A binder for this site on a NUDIX domain-containing protein from Pseudomonadota faced a chemically mixed surface. Strands bearing aromatic and aliphatic side chains lay alongside arginines, flexible loops and a helical stretch rich in glutamate. The problem was to cover the nonpolar groups without stranding the nearby charges and backbone amides, which give up water when buried. All structures and changes in binding described here were computed, not measured.

The target sequence was: MRERQSARLLVLDPEGRVLLFRFVHQDGALAGKDYWATPGGGLEAGEGFAQAAIRELREETGLCVSAVDAPVAERQFELLLPSGERVLAVERYFVVRAASQTLSSHDWTTQEAEVIADHRWWSIDALRETRDVVWPQGLVEMLREARALYRDRRRAAHRTPRKRSSPGTIQLP

The starting design, a minibinder of 71 residues, was: MELMQIDKDTFLITTDDGREIAIFYEELPDALEYYRKQAENPKLSESQREEYRKLAEYVEIALEVVRERRQ

The two are predicted to dock like this:
Amino acid sequence: MRERQSARLLVLDPEGRVLLFRFVHQDGALAGKDYWATPGGGLEAGEGFAQAAIRELREETGLCVSAVDAPVAERQFELLLPSGERVLAVERYFVVRAASQTLSSHDWTTQEAEVIADHRWWSIDALRETRDVVWPQGLVEMLREARALYRDRRRAAHRTPRKRSSPGTIQLP
Amino acid sequence: MELMQIDKDTFLITTDDGREIAIFYEELPDALEYYRKQAENPKLSESQREEYRKLAEYVEIALEVVRERRQ
Repeated sequence: MRERQSARLLVLDPEGRVLLFRFVHQDGALAGKDYWATPGGGLEAGEGFAQAAIRELREETGLCVSAVDAPVAERQFELLLPSGERVLAVERYFVVRAASQTLSSHDWTTQEAEVIADHRWWSIDALRETRDVVWPQGLVEMLREARALYRDRRRAAHRTPRKRSSPGTIQLP
Repeated sequence: MELMQIDKDTFLITTDDGREIAIFYEELPDALEYYRKQAENPKLSESQREEYRKLAEYVEIALEVVRERRQ
């Protein structure tokens, strides 16, 4: 089964809200539902996941980083194509901290501005209460585990001996 | 049947029976042609042809969304 590989970003503001984009919904679509997804997209030829994460981050948010940490989560699932072919989707999720909710559009092309129809910073509580459809499934659980891991990493930055500080990496089905 | 976009390159159609069909942005025109052809395929049951007609309608919606964004 061939793979379709994507890098996705959990872009967090200082309060731990996550950035989601709306790509599909226009006025009146599907009885007032809105559809939201994490930033990110497919790997280009010759890219690794980290390279794709850095590129997608810059293209979609204007944030420029030279490196990202190891992904905090991975999701694998089958996609059914119109032909009946099945491909394995492989998504890896990278946390990036933004200093504020301000997105830079300096590097946006006209096409980027058109693709990103809207954006919103979501709290975990808002994600749990929304009737909107959110991608990925299980985002709330992913964020909670990522936040716990991140707190443990910050405590370890006080140069104490490393401890097993959390149950481990987020596992996705 | 529902249509969503999960990233800039990927549309997802969820059928009434819960199947999820992924259509990539560059392949939307090809998917439409395929679904329209299958909707008229006499080797298929009428129920199958009707499903392909619905799928074609949703691909047309996705193409309209893309066209609106290009303006």

In the starting model, the binder's first strand ran past target F23, V24, Y35 and W135, and its third strand met the target segment from L79 to P82. Binder D7 and K8 formed salt bridges to the target's arginines and glutamates, respectively. A script chose the substitutions, all in the binder, and each variant was compared with the running best.

The first variant was L12F, in the second strand, where leucine only grazed target L79 and W135. As far as predicted binding went, the substitution was beneficial, and it was carried forward. Phenylalanine packed against both residues, probably because its larger ring spanned a gap that leucine left open. The pose also shifted: binder R69 reached target V115, while binder D7 and T10 lost their polar contacts with target R4.

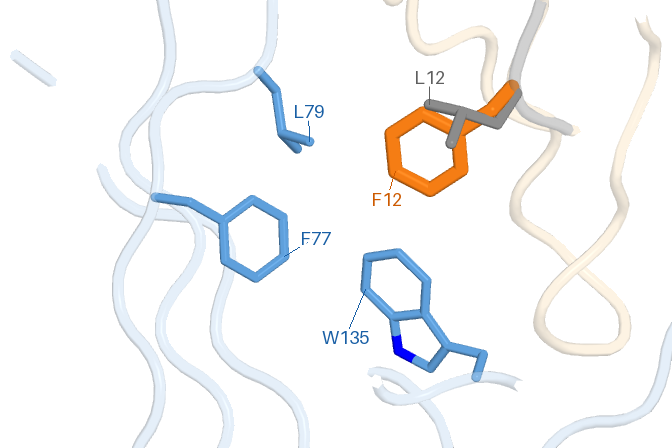
L12F beside target F77, L79 and W135, with the old side chain in gray, the new one in orange and target residues in blue. These views use one predicted model apiece and draw its polar contacts as dashes; only those that persist from model to model count as bonds in the text.

L3V+V65S altered the first strand and second helix, where L3 brushed target Q26 and V65 brushed target V24. With the pair applied, contact with the target was expected to weaken, and the running best was retained. The new valine lay lightly against target L30 and Y35, and the serine made no lasting contact. Binder K8 gained target Q111 and E112, but binder R69 lost target F23 and V115. Neither substitution could be blamed individually.

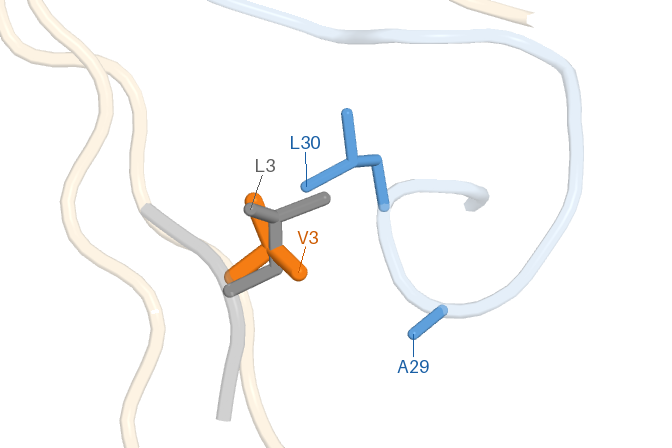
The L3V substitution with target A29 and L30.

F24L replaced a third-strand ring that rested on target R4, L79 and L81. Checked in silico, it looked like a large downgrade and was set aside. Leucine kept only the contact with R4, and the pose moved. Hydrophobicity alone was evidently insufficient, and the reach and flat shape of the phenyl ring were probably needed to engage the target's leucines.

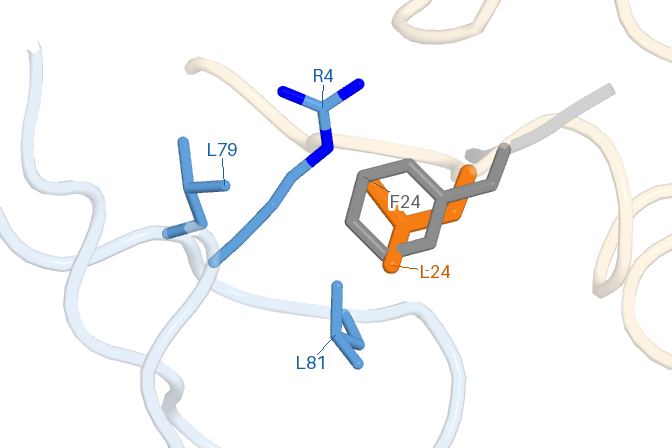
The F24L substitution with target R4, L79 and L81.

K8Y lay in the loop after the first strand, where lysine formed a salt bridge with target E56 but also sat near the like charge of target R55. The notable point was that it left the predicted interaction about the same, so lysine stayed. Tyrosine made only glancing contact with target F23, and binder E2 gained a hydrogen bond to target Y35. Losing an attraction and a repulsion together may have had little net cost.

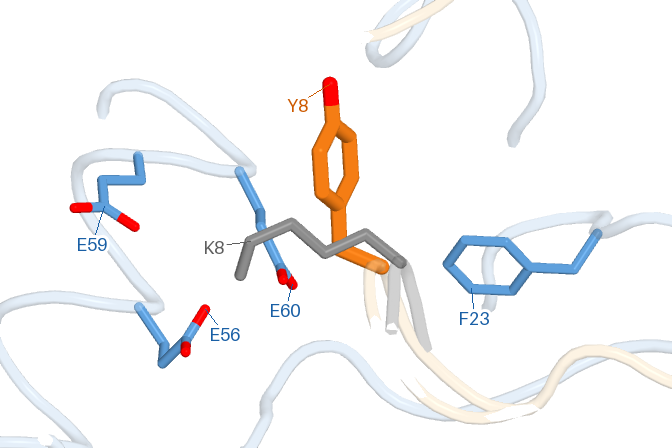
The K8Y substitution with target F23, E56, E59 and E60.

A22M enlarged a third-strand alanine that packed against target L79 and shared a backbone hydrogen bond with target L80. For modelled binding, the substitution was severely detrimental and was not kept. The binder could no longer be placed reliably. Backbone pairing holds strands close together, and the site may have suited only a small nonpolar side chain.

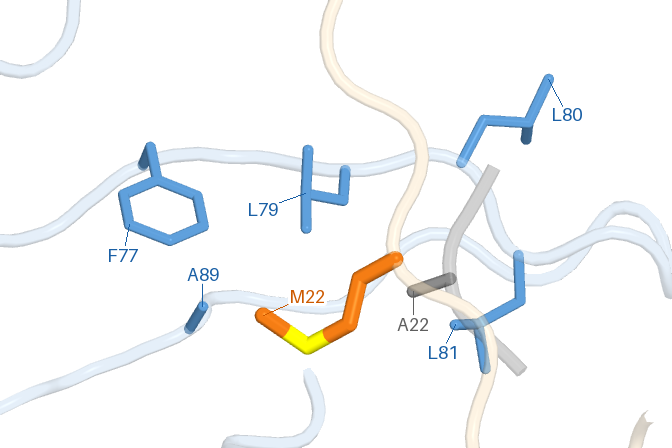
The A22M substitution with target F77, L79, L80, L81 and A89.

R69V shortened a residue near the end of the second helix that lay against target F23 and V115. Once it was applied, contact with the target was predicted to persist essentially unchanged, and the running best stood. Valine merely skimmed target E112, while binder E2 gained packing with target L30. The arginine's contacts therefore seemed dispensable or easily offset.

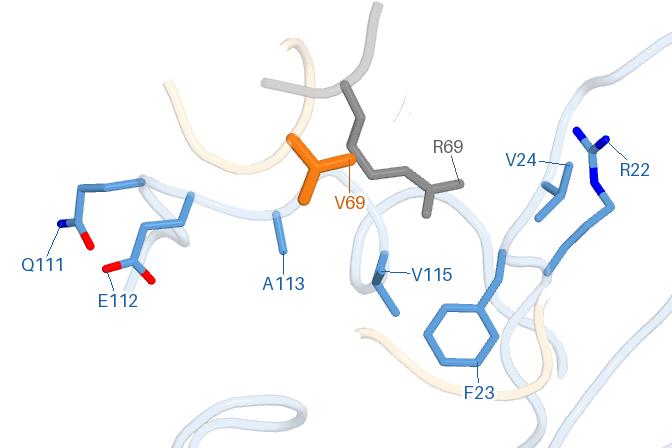
The R69V substitution with target R22, F23, V24, Q111, E112, A113 and V115.

I61F changed a second-helix residue that had no consistent contact with the target. On computation it looked like an even exchange and was not adopted. Phenylalanine found no stable partner either, so the added nonpolar surface apparently went unused.

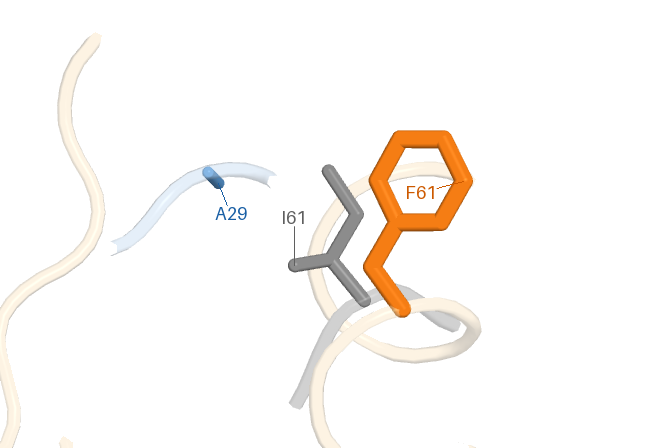
The I61F substitution near target A29, with the earlier binder superimposed on the variant's pose.

F24S+R70Q combined a change to the ring lying on target R4, L79 and L81 with one at the end of the second helix, where arginine had no regular target partner. The pair greatly weakened the predicted interaction and was discarded. No dependable pose emerged. Loss of the ring was the likelier cause, given the result for F24L, although R70Q was not tested alone.

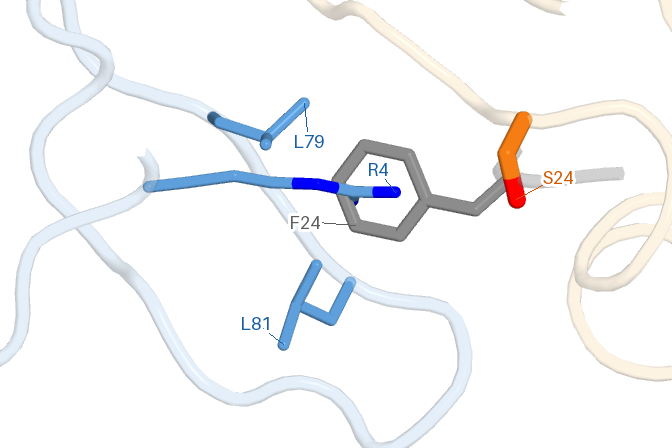
The F24S substitution with target R4, L79 and L81.

In I6F+V65I, the original I6 of the first strand packed on target W135 and made a backbone hydrogen bond to target R8, while V65 lightly touched target V24. In terms of computed binding the pair was beneficial, and it became the running best. F6 packed on W135 without the bond to R8, and I65 made no steady contact in this model. Binder K8 gained target E60, and binder D9 hydrogen-bonded to the backbone of target G42, while binder F12 lost W135 and binder R69 lost target V115. Aromatic packing against the tryptophan was a plausible source of the gain, but neither substitution was isolated.

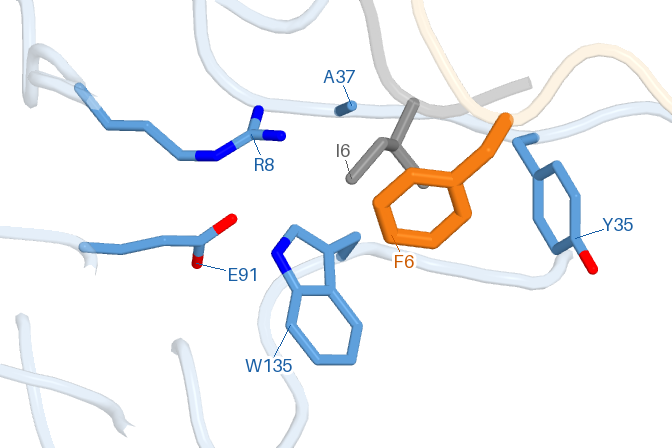
The I6F substitution with target R8, Y35, A37, E91 and W135.

F24Y added a hydroxyl to the ring that now contacted target R4, L79, L81 and V87. With this change, contact with the target was expected to weaken sharply, and phenylalanine was retained. Tyrosine kept only R4, and new contacts from binder K8 to target Q111 and E112 did not compensate. The hydroxyl was probably too polar or too bulky for the aliphatic patch, so aromaticity alone was no more sufficient than hydrophobicity had been.

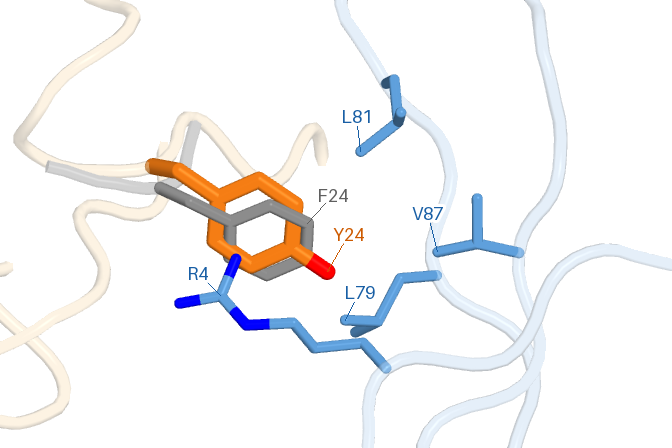
The F24Y substitution with target R4, L79, L81 and V87.

K8P replaced the loop lysine, which by then packed on target F23 and E60 and paired with target E56. In silico it appeared a major downgrade and was dropped. The model gave no trustworthy placement. Since tyrosine had been tolerated here in an earlier background, the likely cause was less the lost charge than proline's restricted backbone and missing amide hydrogen.

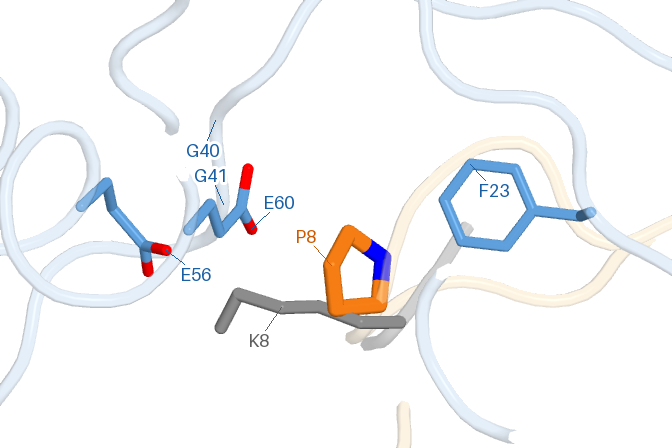
The K8P substitution with target F23, G40, G41, E56 and E60.

A22S introduced a hydroxyl at the alanine that sat against target L79 and paired with the backbone of target L80. Its predicted effect was to weaken the interaction greatly, and alanine stayed. The complex had no well-defined arrangement. Serine is nearly as small as alanine, so this result and that of A22M together suggested a site intolerant of both polarity and bulk.

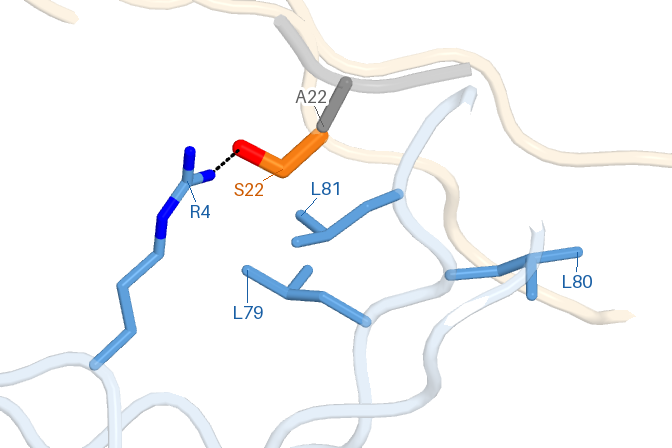
The A22S substitution with target R4, L79, L80 and L81.

E20L changed a third-strand glutamate that only just reached target L80. As far as modelled binding was concerned, it was detrimental and was not carried forward. Leucine touched L80 just as lightly, so the contacts did not explain the decline.

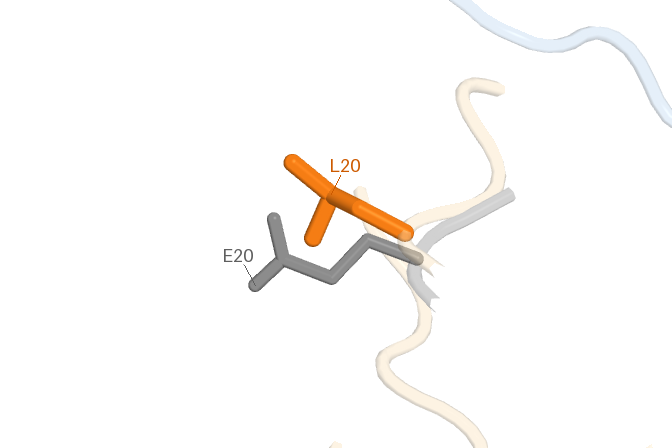
The E20L substitution, with no target residue close enough to be drawn.

Y35R replaced the binder's first-helix tyrosine, which packed against target P82. On this substitution, contact with the target was predicted to weaken drastically, and the running best was unchanged. No reliable binding mode was found. Aromatic faces pack well against proline rings, and a flexible, charged arginine probably could not supply that surface, although an effect on the binder's own fold was also possible.

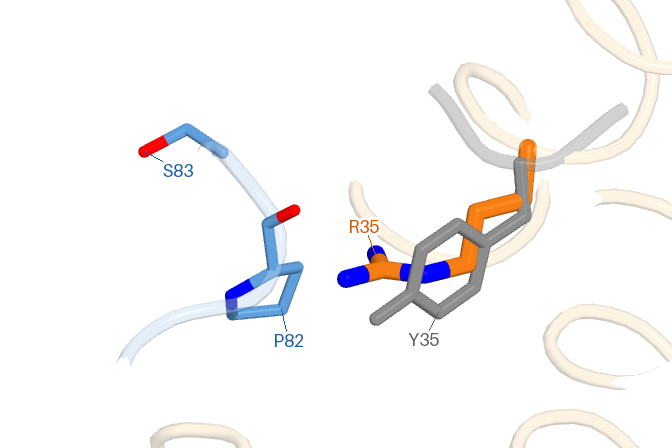
The Y35R substitution with target P82 and S83, with the variant superimposed on the earlier design's pose.

Y25K altered a tyrosine at the start of the first helix that had no persistent target contact. Assessed computationally, it looked like an upgrade and became the running best. Lysine made no steady contact either, leaving the gain unexplained by direct interactions.

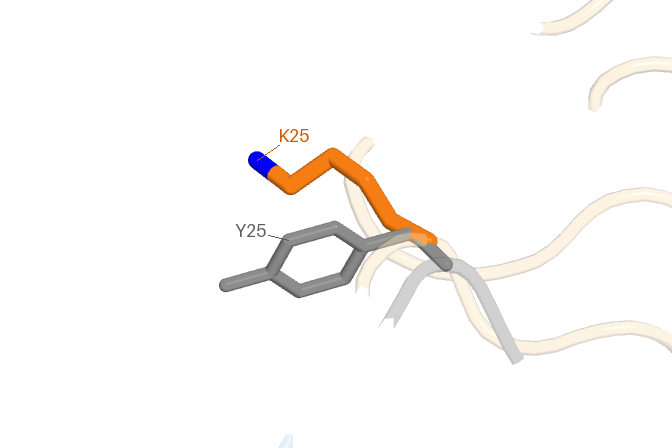
The Y25K substitution, with no target residue close enough to be drawn.

R69Y placed a ring at the second-helix arginine, which at this stage had no stable hold on the target. It weakened the predicted interaction and was not kept. Tyrosine grazed target E112 and V115. Binder K8 gained a salt bridge with target E60 and moved away from target R55, and binder A31 gained packing on target P82. These seemingly favorable changes did not account for the outcome.

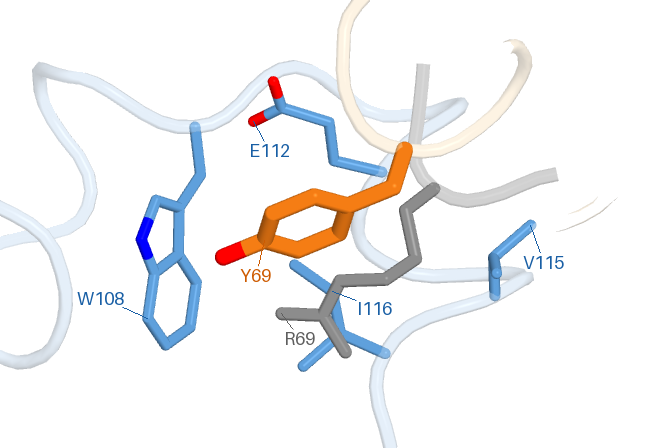
The R69Y substitution with target W108, E112, V115 and I116.

The best design overall carried I6F, L12F, Y25K and V65I. Its interface was modelled with confidence, and its predicted binding was far better than that of the starting design.

Its sequence was: MELMQFDKDTFFITTDDGREIAIFKEELPDALEYYRKQAENPKLSESQREEYRKLAEYVEIALEIVRERRQ

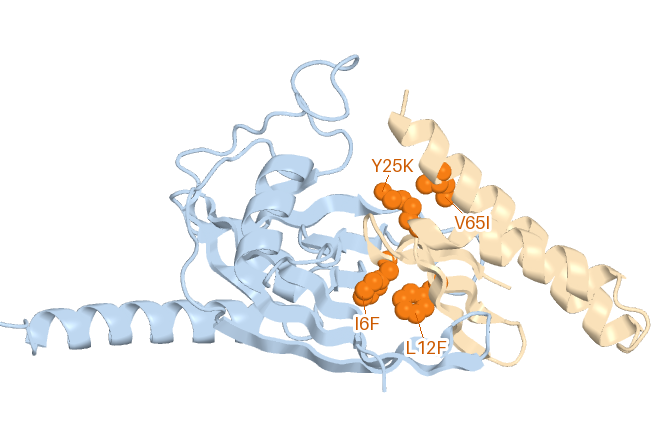
The final complex, with the target in pale blue, the binder in pale orange and the side chains that differ from the start as orange spheres.

Taken together, the predictions favored a binder that paired backbones with the target and covered its nonpolar patches with closely fitting side chains. In the final model, binder L3, Q5 and A22 hydrogen-bonded to the backbone of target Q26, V24 and L80, respectively. The most demanding positions tested surrounded the target segment from L79 to P82, where the predictions favored a small nonpolar alanine at binder position 22, phenylalanine at 24 and tyrosine over arginine at 35. Phenylalanine was also favored at binder position 12, against target L79, and, with the caveat that it arrived alongside V65I, at position 6, against target F77 and W135.

Among the charged contacts, binder D7, K8 and E26 paired with target R8, E56 and E59, and R4, respectively, although the lysine had proved replaceable by tyrosine. Lysine was preferred to tyrosine at binder position 25, and larger rings at 61 and 69 brought no predicted benefit. The predictions argued against bulk or polarity at binder position 22, a smaller or hydroxylated side chain at 24, proline at 8, leucine at 20 and arginine at 35.